Interviewer: A phenylalanine near the end of a target helix is surrounded by nanobody side chains, some from the framework. The target is a FecR N-terminal domain-containing protein from Nitrosospira briensis.

Its sequence is: MAGVQREDIVWKTAVEWVIREHGSSNSADLKELIAWLNQDSSHRAAYEEASRIWLLAVFVPSSTPPSNE

The starting nanobody, numbered sequentially along its chain, is: DVQLVESGGGLVQAGGSLRVSCAASGRSSIPYAMGWFRQAPGKEREFVAAITWTLGVTYYADSVKGRFTISRDSAKNTVYLQMNSLKPEDTAVYYCAAEIPVRDPYTGRPVLKIYWGQGTQVTVSS

Predicted complex (target, then binder):
Amino acid sequence: MAGVQREDIVWKTAVEWVIREHGSSNSADLKELIAWLNQDSSHRAAYEEASRIWLLAVFVPSSTPPSNE
Amino acid sequence: DVQLVESGGGLVQAGGSLRVSCAASGRSSIPYAMGWFRQAPGKEREFVAAITWTLGVTYYADSVKGRFTISRDSAKNTVYLQMNSLKPEDTAVYYCAAEIPVRDPYTGRPVLKIYWGQGTQVTVSS
Repeated sequence: MAGVQREDIVWKTAVEWVIREHGSSNSADLKELIAWLNQDSSHRAAYEEASRIWLLAVFVPSSTPPSNE
Repeated sequence: DVQLVESGGGLVQAGGSLRVSCAASGRSSIPYAMGWFRQAPGKEREFVAAITWTLGVTYYADSVKGRFTISRDSAKNTVYLQMNSLKPEDTAVYYCAAEIPVRDPYTGRPVLKIYWGQGTQVTVSS
């Protein structure tokens, strides 16, 4: 549990950043995100993977009707 | 409202290159991400490439990695797809897509809306 929990925390944090970015982001949020990404290469890797998953989920046209039908 | 206008499609021989572009106009909202999808006749629309706007993080379908490059010009709200080493199986209508935050007129909350272009035909002859 201990060794895996740190990577789980980094992953959870990255997912929360992606959600905030798509909810109500602003310039202060961007500065905070960049600071977090620069703390450790694992933070950047997790953020990039979370962003990829979000983009693929949002852009899957055959499983979700367009919101502006 | 937001309009996506693709350009740059055409006919090219296998092994050739082509660059398509997509400009977002209308509302002044900044997209979170833009990307490209493609659809060949009789097939489902498939993901090709995407780029996030603020940090420029890129993603590619395995079928195009190493051959296609997505880029953006944030000053022009424009995304580009440089397609190299084209194969006949790359033949499709290429659609631009953008993820843009808008206010829901019923709830007032910001929501993400996906906008699609009308597509541009890319044909790769052998």

What are we judging by?

Designer: Structures and outcomes are all computed, not measured, and each effect reflects how a predicted interface is rated. Each variant is compared with the incumbent, the best design so far.

Interviewer: We begin with L55I, in CDR2. The binder's Leu55 rests against target Tyr47.

Designer: Predicted binding is stronger, and this becomes the incumbent. Ile55 keeps Tyr47 and adds target Leu33 and Leu37, so its branched shape may suit that hydrophobic patch. Binder Thr54 also gains a hydrogen bond to target Glu21.

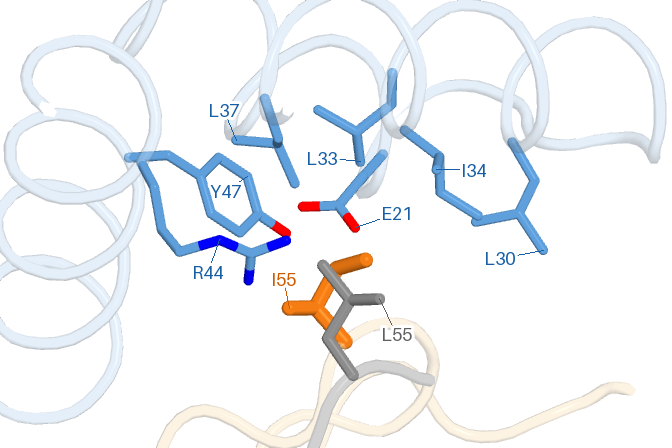
L55I beside target Leu33, Leu37 and Tyr47, with the old side chain gray, the new one orange and target residues blue. Only one of the repeated predictions is pictured each time, with dashes for its possible hydrogen bonds; some don't hold up in repeat predictions, and the text doesn't count them.

Interviewer: What about A33V+I55Q? Ala33, in CDR1, touches that phenylalanine, target Phe59, and Ile55 sits in the patch you describe.

Designer: It scores far below the incumbent, and no reliable binding arrangement emerges. Glutamine may be too polar for the patch, or valine too bulky beside Phe59, but the two can't be separated.

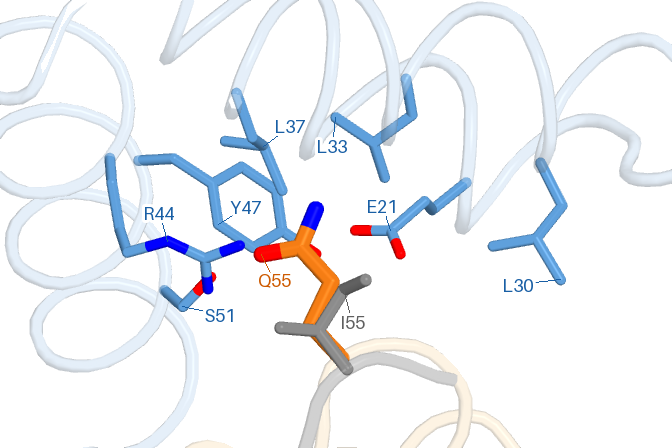
I55Q laid onto the earlier design's pose, near target Leu33, Leu37 and Tyr47.

Interviewer: Next is Y32K+I114L. Tyr32 lies against target Glu21 and His22 and hydrogen-bonds to their backbone. Ile114, in CDR3, meets target Val58 and Phe59.

Designer: Predicted affinity rises sharply, and both mutations carry forward. Lys32 retains the Glu21 backbone bond and the His22 contact, while Leu114 keeps the same hydrophobic partners. Binder Glu99 now leans on His22. Lysine's charge might suit the neighborhood of Glu21, but these modest changes don't explain so large a gain, and neither mutation can claim it alone.

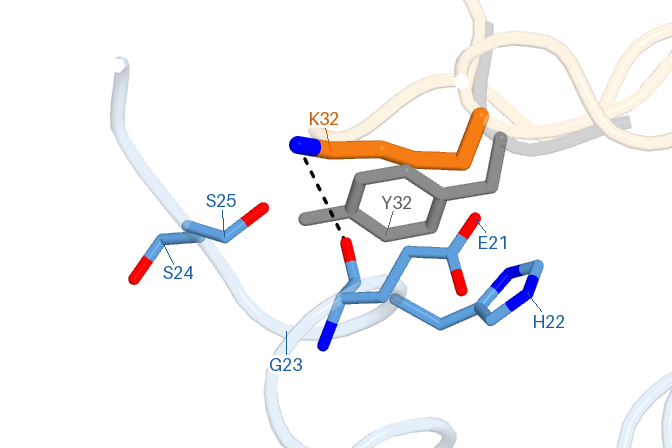
Y32K beside target Glu21, His22 and Ser24.

Interviewer: And A33P, replacing the alanine against target Phe59?

Designer: That is a poorer predicted binder. Pro33 adds contacts with target Trp54 and Leu55, yet Lys32 loses its Glu21 backbone bond and Ile55 loses target Leu33. The rigid ring probably displaces its neighbors, costing more than it adds.

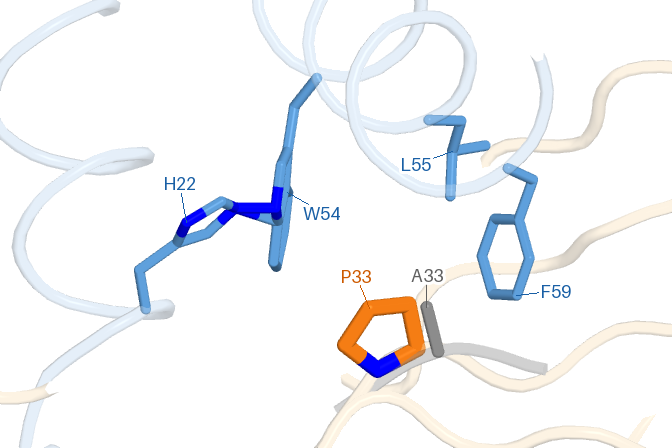
A33P near target Trp54, Leu55 and Phe59.

Interviewer: Take T54S+Y59L+P101L. Thr54 hydrogen-bonds to target Glu21, Tyr59 in CDR2 lies along target Arg52, Leu55 and Leu56, and Pro101 in CDR3 grazes target Gly23.

Designer: The combination is predicted to be advantageous and becomes the incumbent. Ser54 gives up the hydrogen bond, Leu59 keeps the two target leucines, and Leu101 spreads across the target's Gly23, Ser24 and Ser25. Better loop coverage and a leucine-to-leucine fit are plausible reasons, though no mutation is isolated.

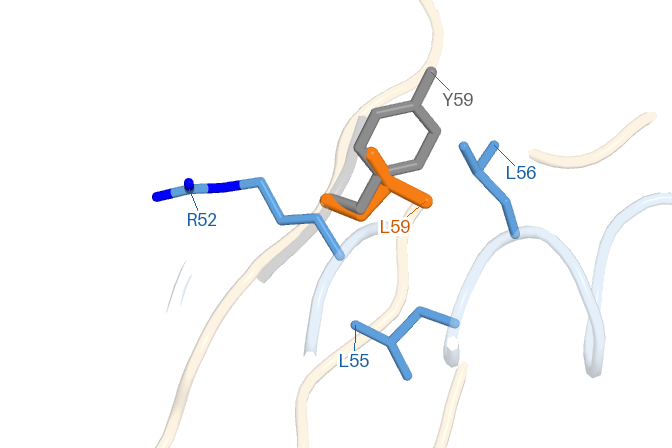
Y59L beside target Arg52, Leu55 and Leu56.

Interviewer: What does K113R do? Lys113, in CDR3, has no lasting contact with the target.

Designer: Predicted binding is essentially unchanged, so the incumbent stays. Arginine preserves the charge and finds no steady partner either.

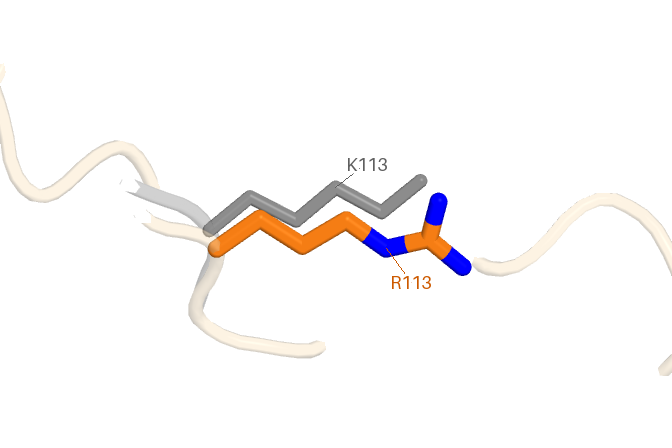
K113R, with no target residue close enough to draw.

Interviewer: Now T52K+V57K+E99R. In CDR2, Thr52 touches target Leu55, and Val57 touches target Tyr47, Glu48 and Ser51. In CDR3, Glu99 hydrogen-bonds to target His22 and Trp54 and contacts Val58.

Designer: This is predicted to be severely damaging, and the complex has no dependable arrangement. Long, positive side chains probably crowd the places where threonine and valine fit, and arginine cannot accept hydrogen bonds as glutamate does. Any of these could be responsible.

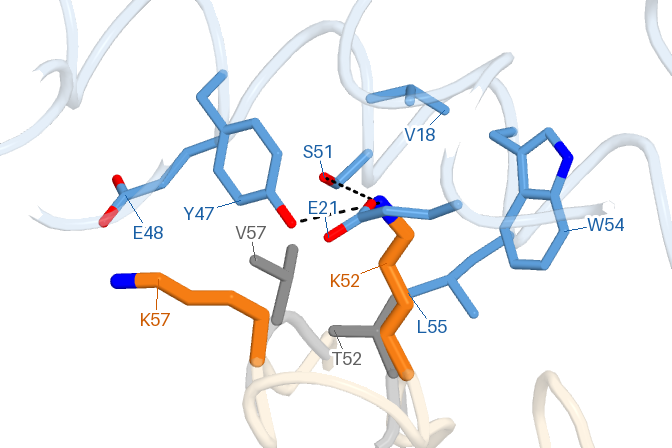
T52K and V57K near target Tyr47, Glu48, Ser51 and Leu55.

Interviewer: How about S54G+P110T+L114Q? Ser54 skims target Glu21 and Leu30, Pro110 in CDR3 skims target Gly23, and Leu114 rests on target Phe59.

Designer: Predicted affinity falls. Gly54 and Thr110 remain marginal, while Gln114 trades the Phe59 contact for a hydrogen bond to the backbone of target Val58. Glu99 also loses His22, and Ile55 loses Leu33. A polar group beside Phe59 is a reasonable suspect, though only one of several.

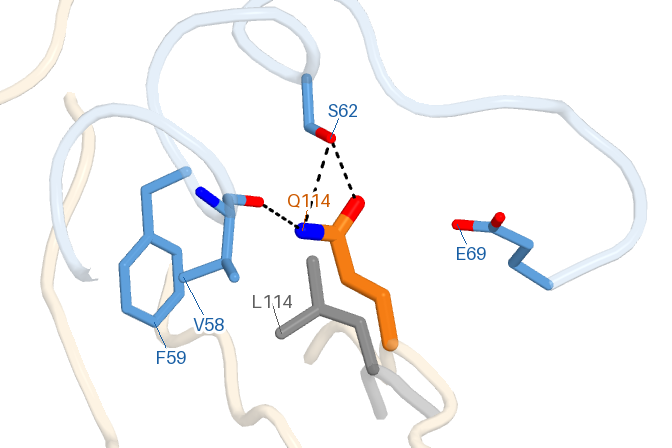
L114Q beside target Val58 and Phe59.

Interviewer: Then P110K, at that same proline on the fringe of target Gly23?

Designer: It scores level with the incumbent and isn't kept. Lys110 hydrogen-bonds to target Ser25 while Leu101 loses touch with that residue, so the changes may cancel.

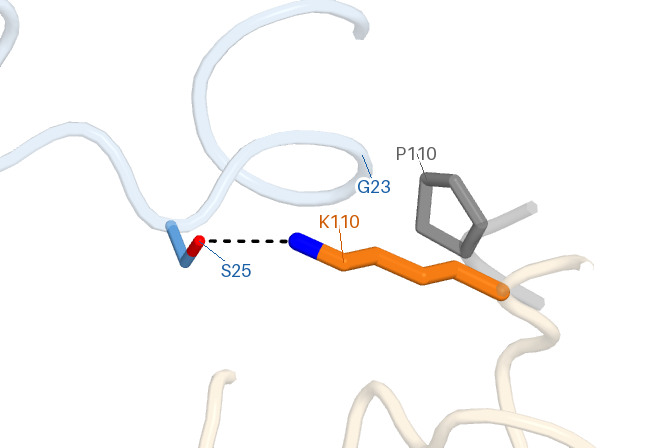
P110K near target Gly23 and Ser25.

Interviewer: Consider I55G+E99Q. Ile55 covers target Leu33, Leu37 and Tyr47, and Glu99 hydrogen-bonds to target His22 and Trp54.

Designer: Predicted binding is much weaker. Gly55 only brushes target Glu21 and Tyr47, leaving the hydrophobic patch largely bare. Gln99 keeps Trp54 and Val58 but loses His22. Both losses could matter, and their shares are unknown.

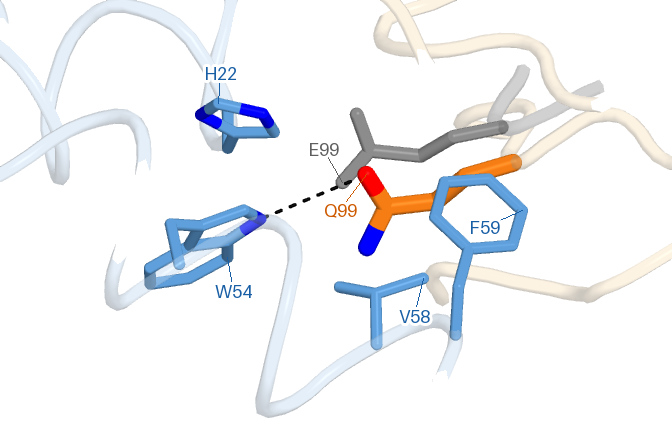
E99Q beside target His22, Trp54 and Val58.

Interviewer: Next, A50P+L101W+L112I. Ala50, in CDR2, touches target Leu55 and Phe59. Leu101 covers the target's Gly23 to Ser25, and Leu112 in CDR3 meets target His22 and Trp54.

Designer: The variant scores below the incumbent. Each new residue keeps the old partners, and Trp101 even adds a hydrogen bond to the Gly23 backbone. Ser54 gains hydrogen bonds too, but binder Phe47, Ile55 and Val57 lose target Phe59, Leu33 and Tyr47, respectively. Those hydrophobic losses may outweigh the polar gains.

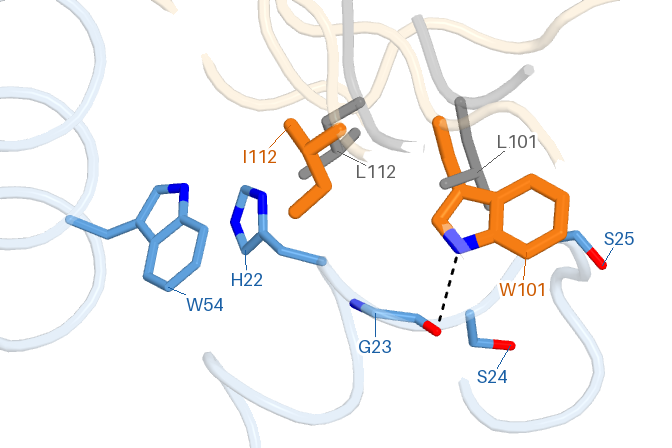
L101W and L112I near target His22, Gly23, Ser24, Ser25 and Trp54.

Interviewer: And S28D+A33S, both in CDR1? Ser28 has no steady target partner, and Ala33 touches target Phe59.

Designer: The pair is predicted to be tolerated, without enough gain to replace the incumbent. Asp28 stays out of the interface, and Ser33 keeps the Phe59 contact, presumably because it is nearly as small as alanine.

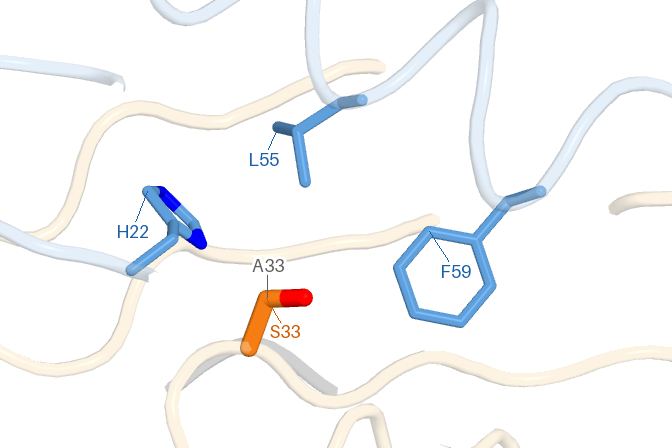
A33S near target His22, Leu55 and Phe59.

Interviewer: What of I30V? Ile30, also in CDR1, makes no consistent target contact.

Designer: Predicted affinity holds steady. Val30 makes none either, and although Leu101 slips off target Ser25, that appears to cost little. The incumbent remains.

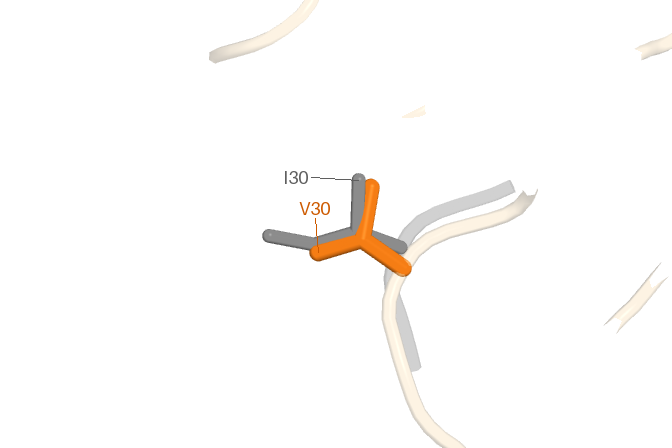
I30V, with no target residue within drawing range.

Interviewer: Suppose A33S comes alone, at the alanine touching target Phe59.

Designer: It is an equally good predicted binder, and alanine stays. Serine still meets Phe59, suggesting that a small side chain fits here even with a hydroxyl.

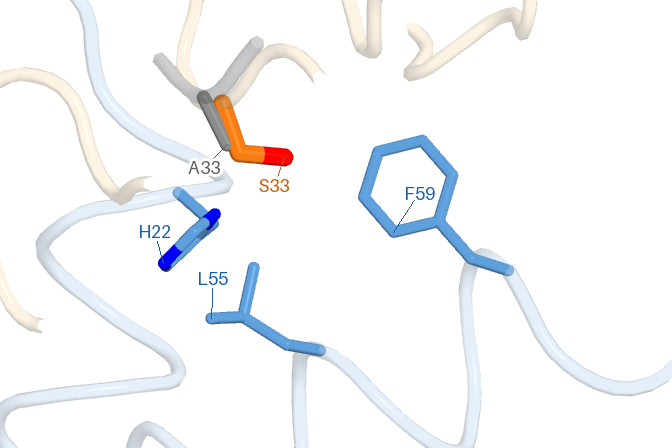
A33S beside target Phe59, with His22 and Leu55 nearby.

Interviewer: And S28D alone, where the serine has no regular target contact?

Designer: It scores about the same and isn't adopted. Asp28 finds no partner, so its charge probably matters little. Binder Leu59 picks up target Arg52, to no evident benefit.

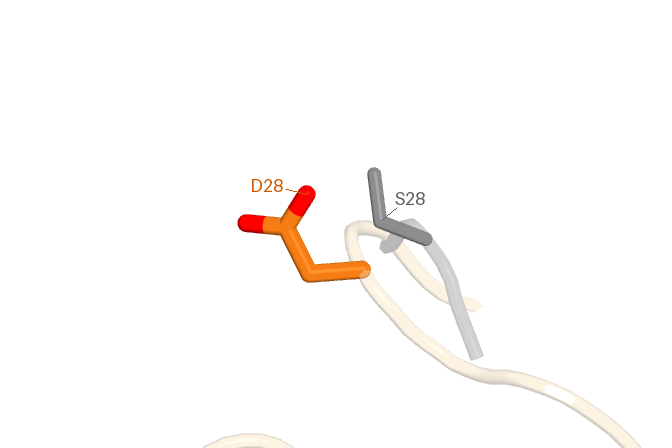
S28D, with the old binder laid onto the new pose and no target residue near enough to draw.

Interviewer: Now M34W+T52L+L59I. Met34, in CDR1, grazes target Phe59. Thr52 touches target Leu55, and binder Leu59 touches target Leu55 and Leu56.

Designer: Predicted affinity falls steeply. Trp34 still only grazes Phe59, Leu52 moves from target Leu55 to Tyr47, and Ile59 adds target Arg52. Lys32 gains a salt bridge with target Glu21, but Ile55 loses Leu33, Val57 loses Tyr47 and Leu112 loses Trp54. Extra bulk at 34 or 52 may disturb the fit, though Ile59 could contribute.

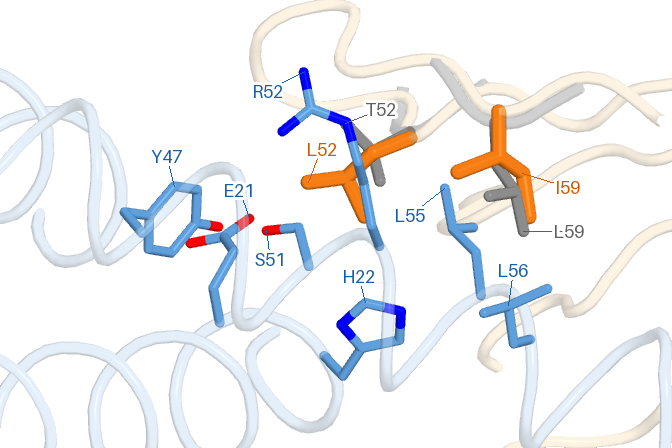
L59I and T52L near target Tyr47, Arg52, Leu55 and Leu56.

Interviewer: What happens with the reversal, I55L? Ile55 is against target Leu33, Leu37 and Tyr47.

Designer: Predicted binding hardly changes, so isoleucine stays. The binder's Leu55 now reaches target Leu30, Leu33, Ile34 and Tyr47, more of the patch than it touched at the start. Isoleucine's earlier advantage therefore seems to depend on the surrounding residues.

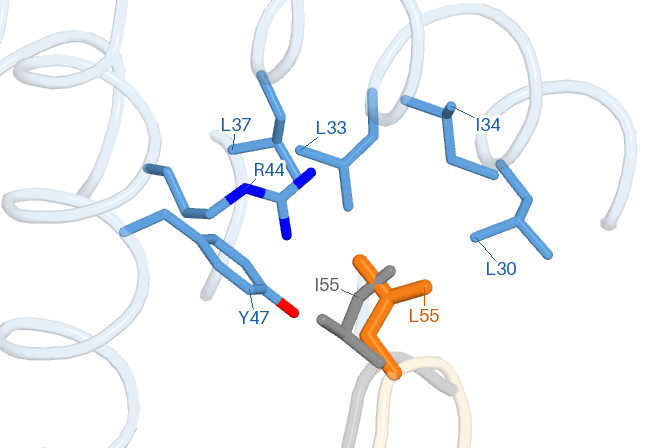
I55L among target Leu30, Leu33, Ile34 and Tyr47.

Interviewer: And L59F? The binder's Leu59 lies against target Leu55 and Leu56.

Designer: That is a much poorer predicted binder. The new ring contacts target Ser51, Arg52 and Leu55 but loses Leu56, and binder Phe47 loses target Phe59. An aromatic ring seems to fit less well than leucine, which is consistent with tyrosine's replacement in an improved design, although other mutations accompanied that one.

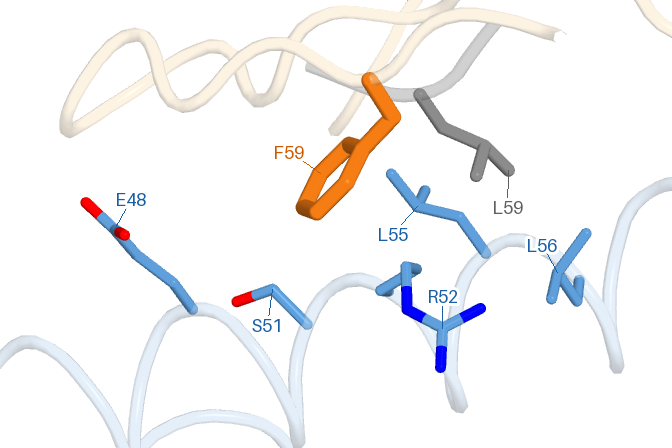
L59F near target Ser51, Arg52, Leu55 and Leu56.

Interviewer: Which design comes out best overall?

Designer: The incumbent from round five, carrying Y32K+T54S+L55I+Y59L+P101L+I114L. It scores far above the start, and its interface is confidently predicted.

Its sequence is: DVQLVESGGGLVQAGGSLRVSCAASGRSSIPKAMGWFRQAPGKEREFVAAITWSIGVTLYADSVKGRFTISRDSAKNTVYLQMNSLKPEDTAVYYCAAEILVRDPYTGRPVLKLYWGQGTQVTVSS

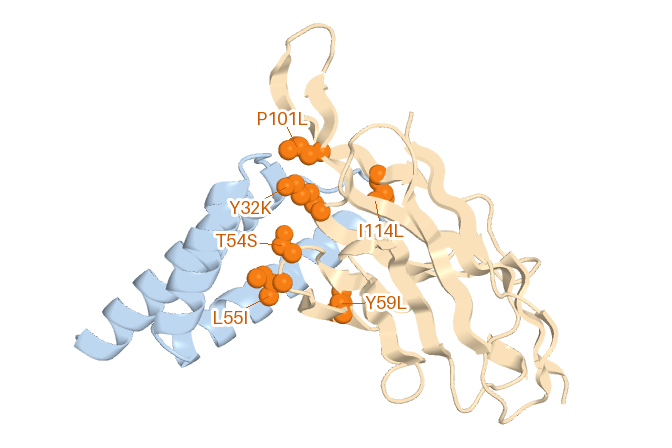
The final complex, with the target pale blue, the binder pale orange and side chains that differ from the start as orange spheres.

Interviewer: So what does this target want from a binder?

Designer: The predictions favor a hydrophobic surround for target Phe59, made from binder Ala33, Phe37, Phe47, Ala50, Ala97 and Leu114, with alanine or serine acceptable at 33. They favor isoleucine or leucine at binder 55 for the patch around target Leu33 and Tyr47, compact Thr52 and Val57 nearby, and leucine at 59 against target Leu55 and Leu56.

The best design also has Glu99 hydrogen-bonding to target His22 and Trp54, Leu112 against the same pair, Lys32 bonding to the backbone of target Glu21 and Ser24, and Leu101 over the adjoining loop. Binder positions 28, 30, 110 and 113 accept the substitutions tried singly.

The clearest things to avoid are proline at binder 33 and phenylalanine at 59. On the weaker evidence of combined mutations, the predictions also disfavor glutamine or glycine at 55, glutamine at 114, larger residues at 52 and 57, and replacing Glu99. Several variants that add hydrogen bonds while shedding hydrophobic contacts are poorer predicted binders.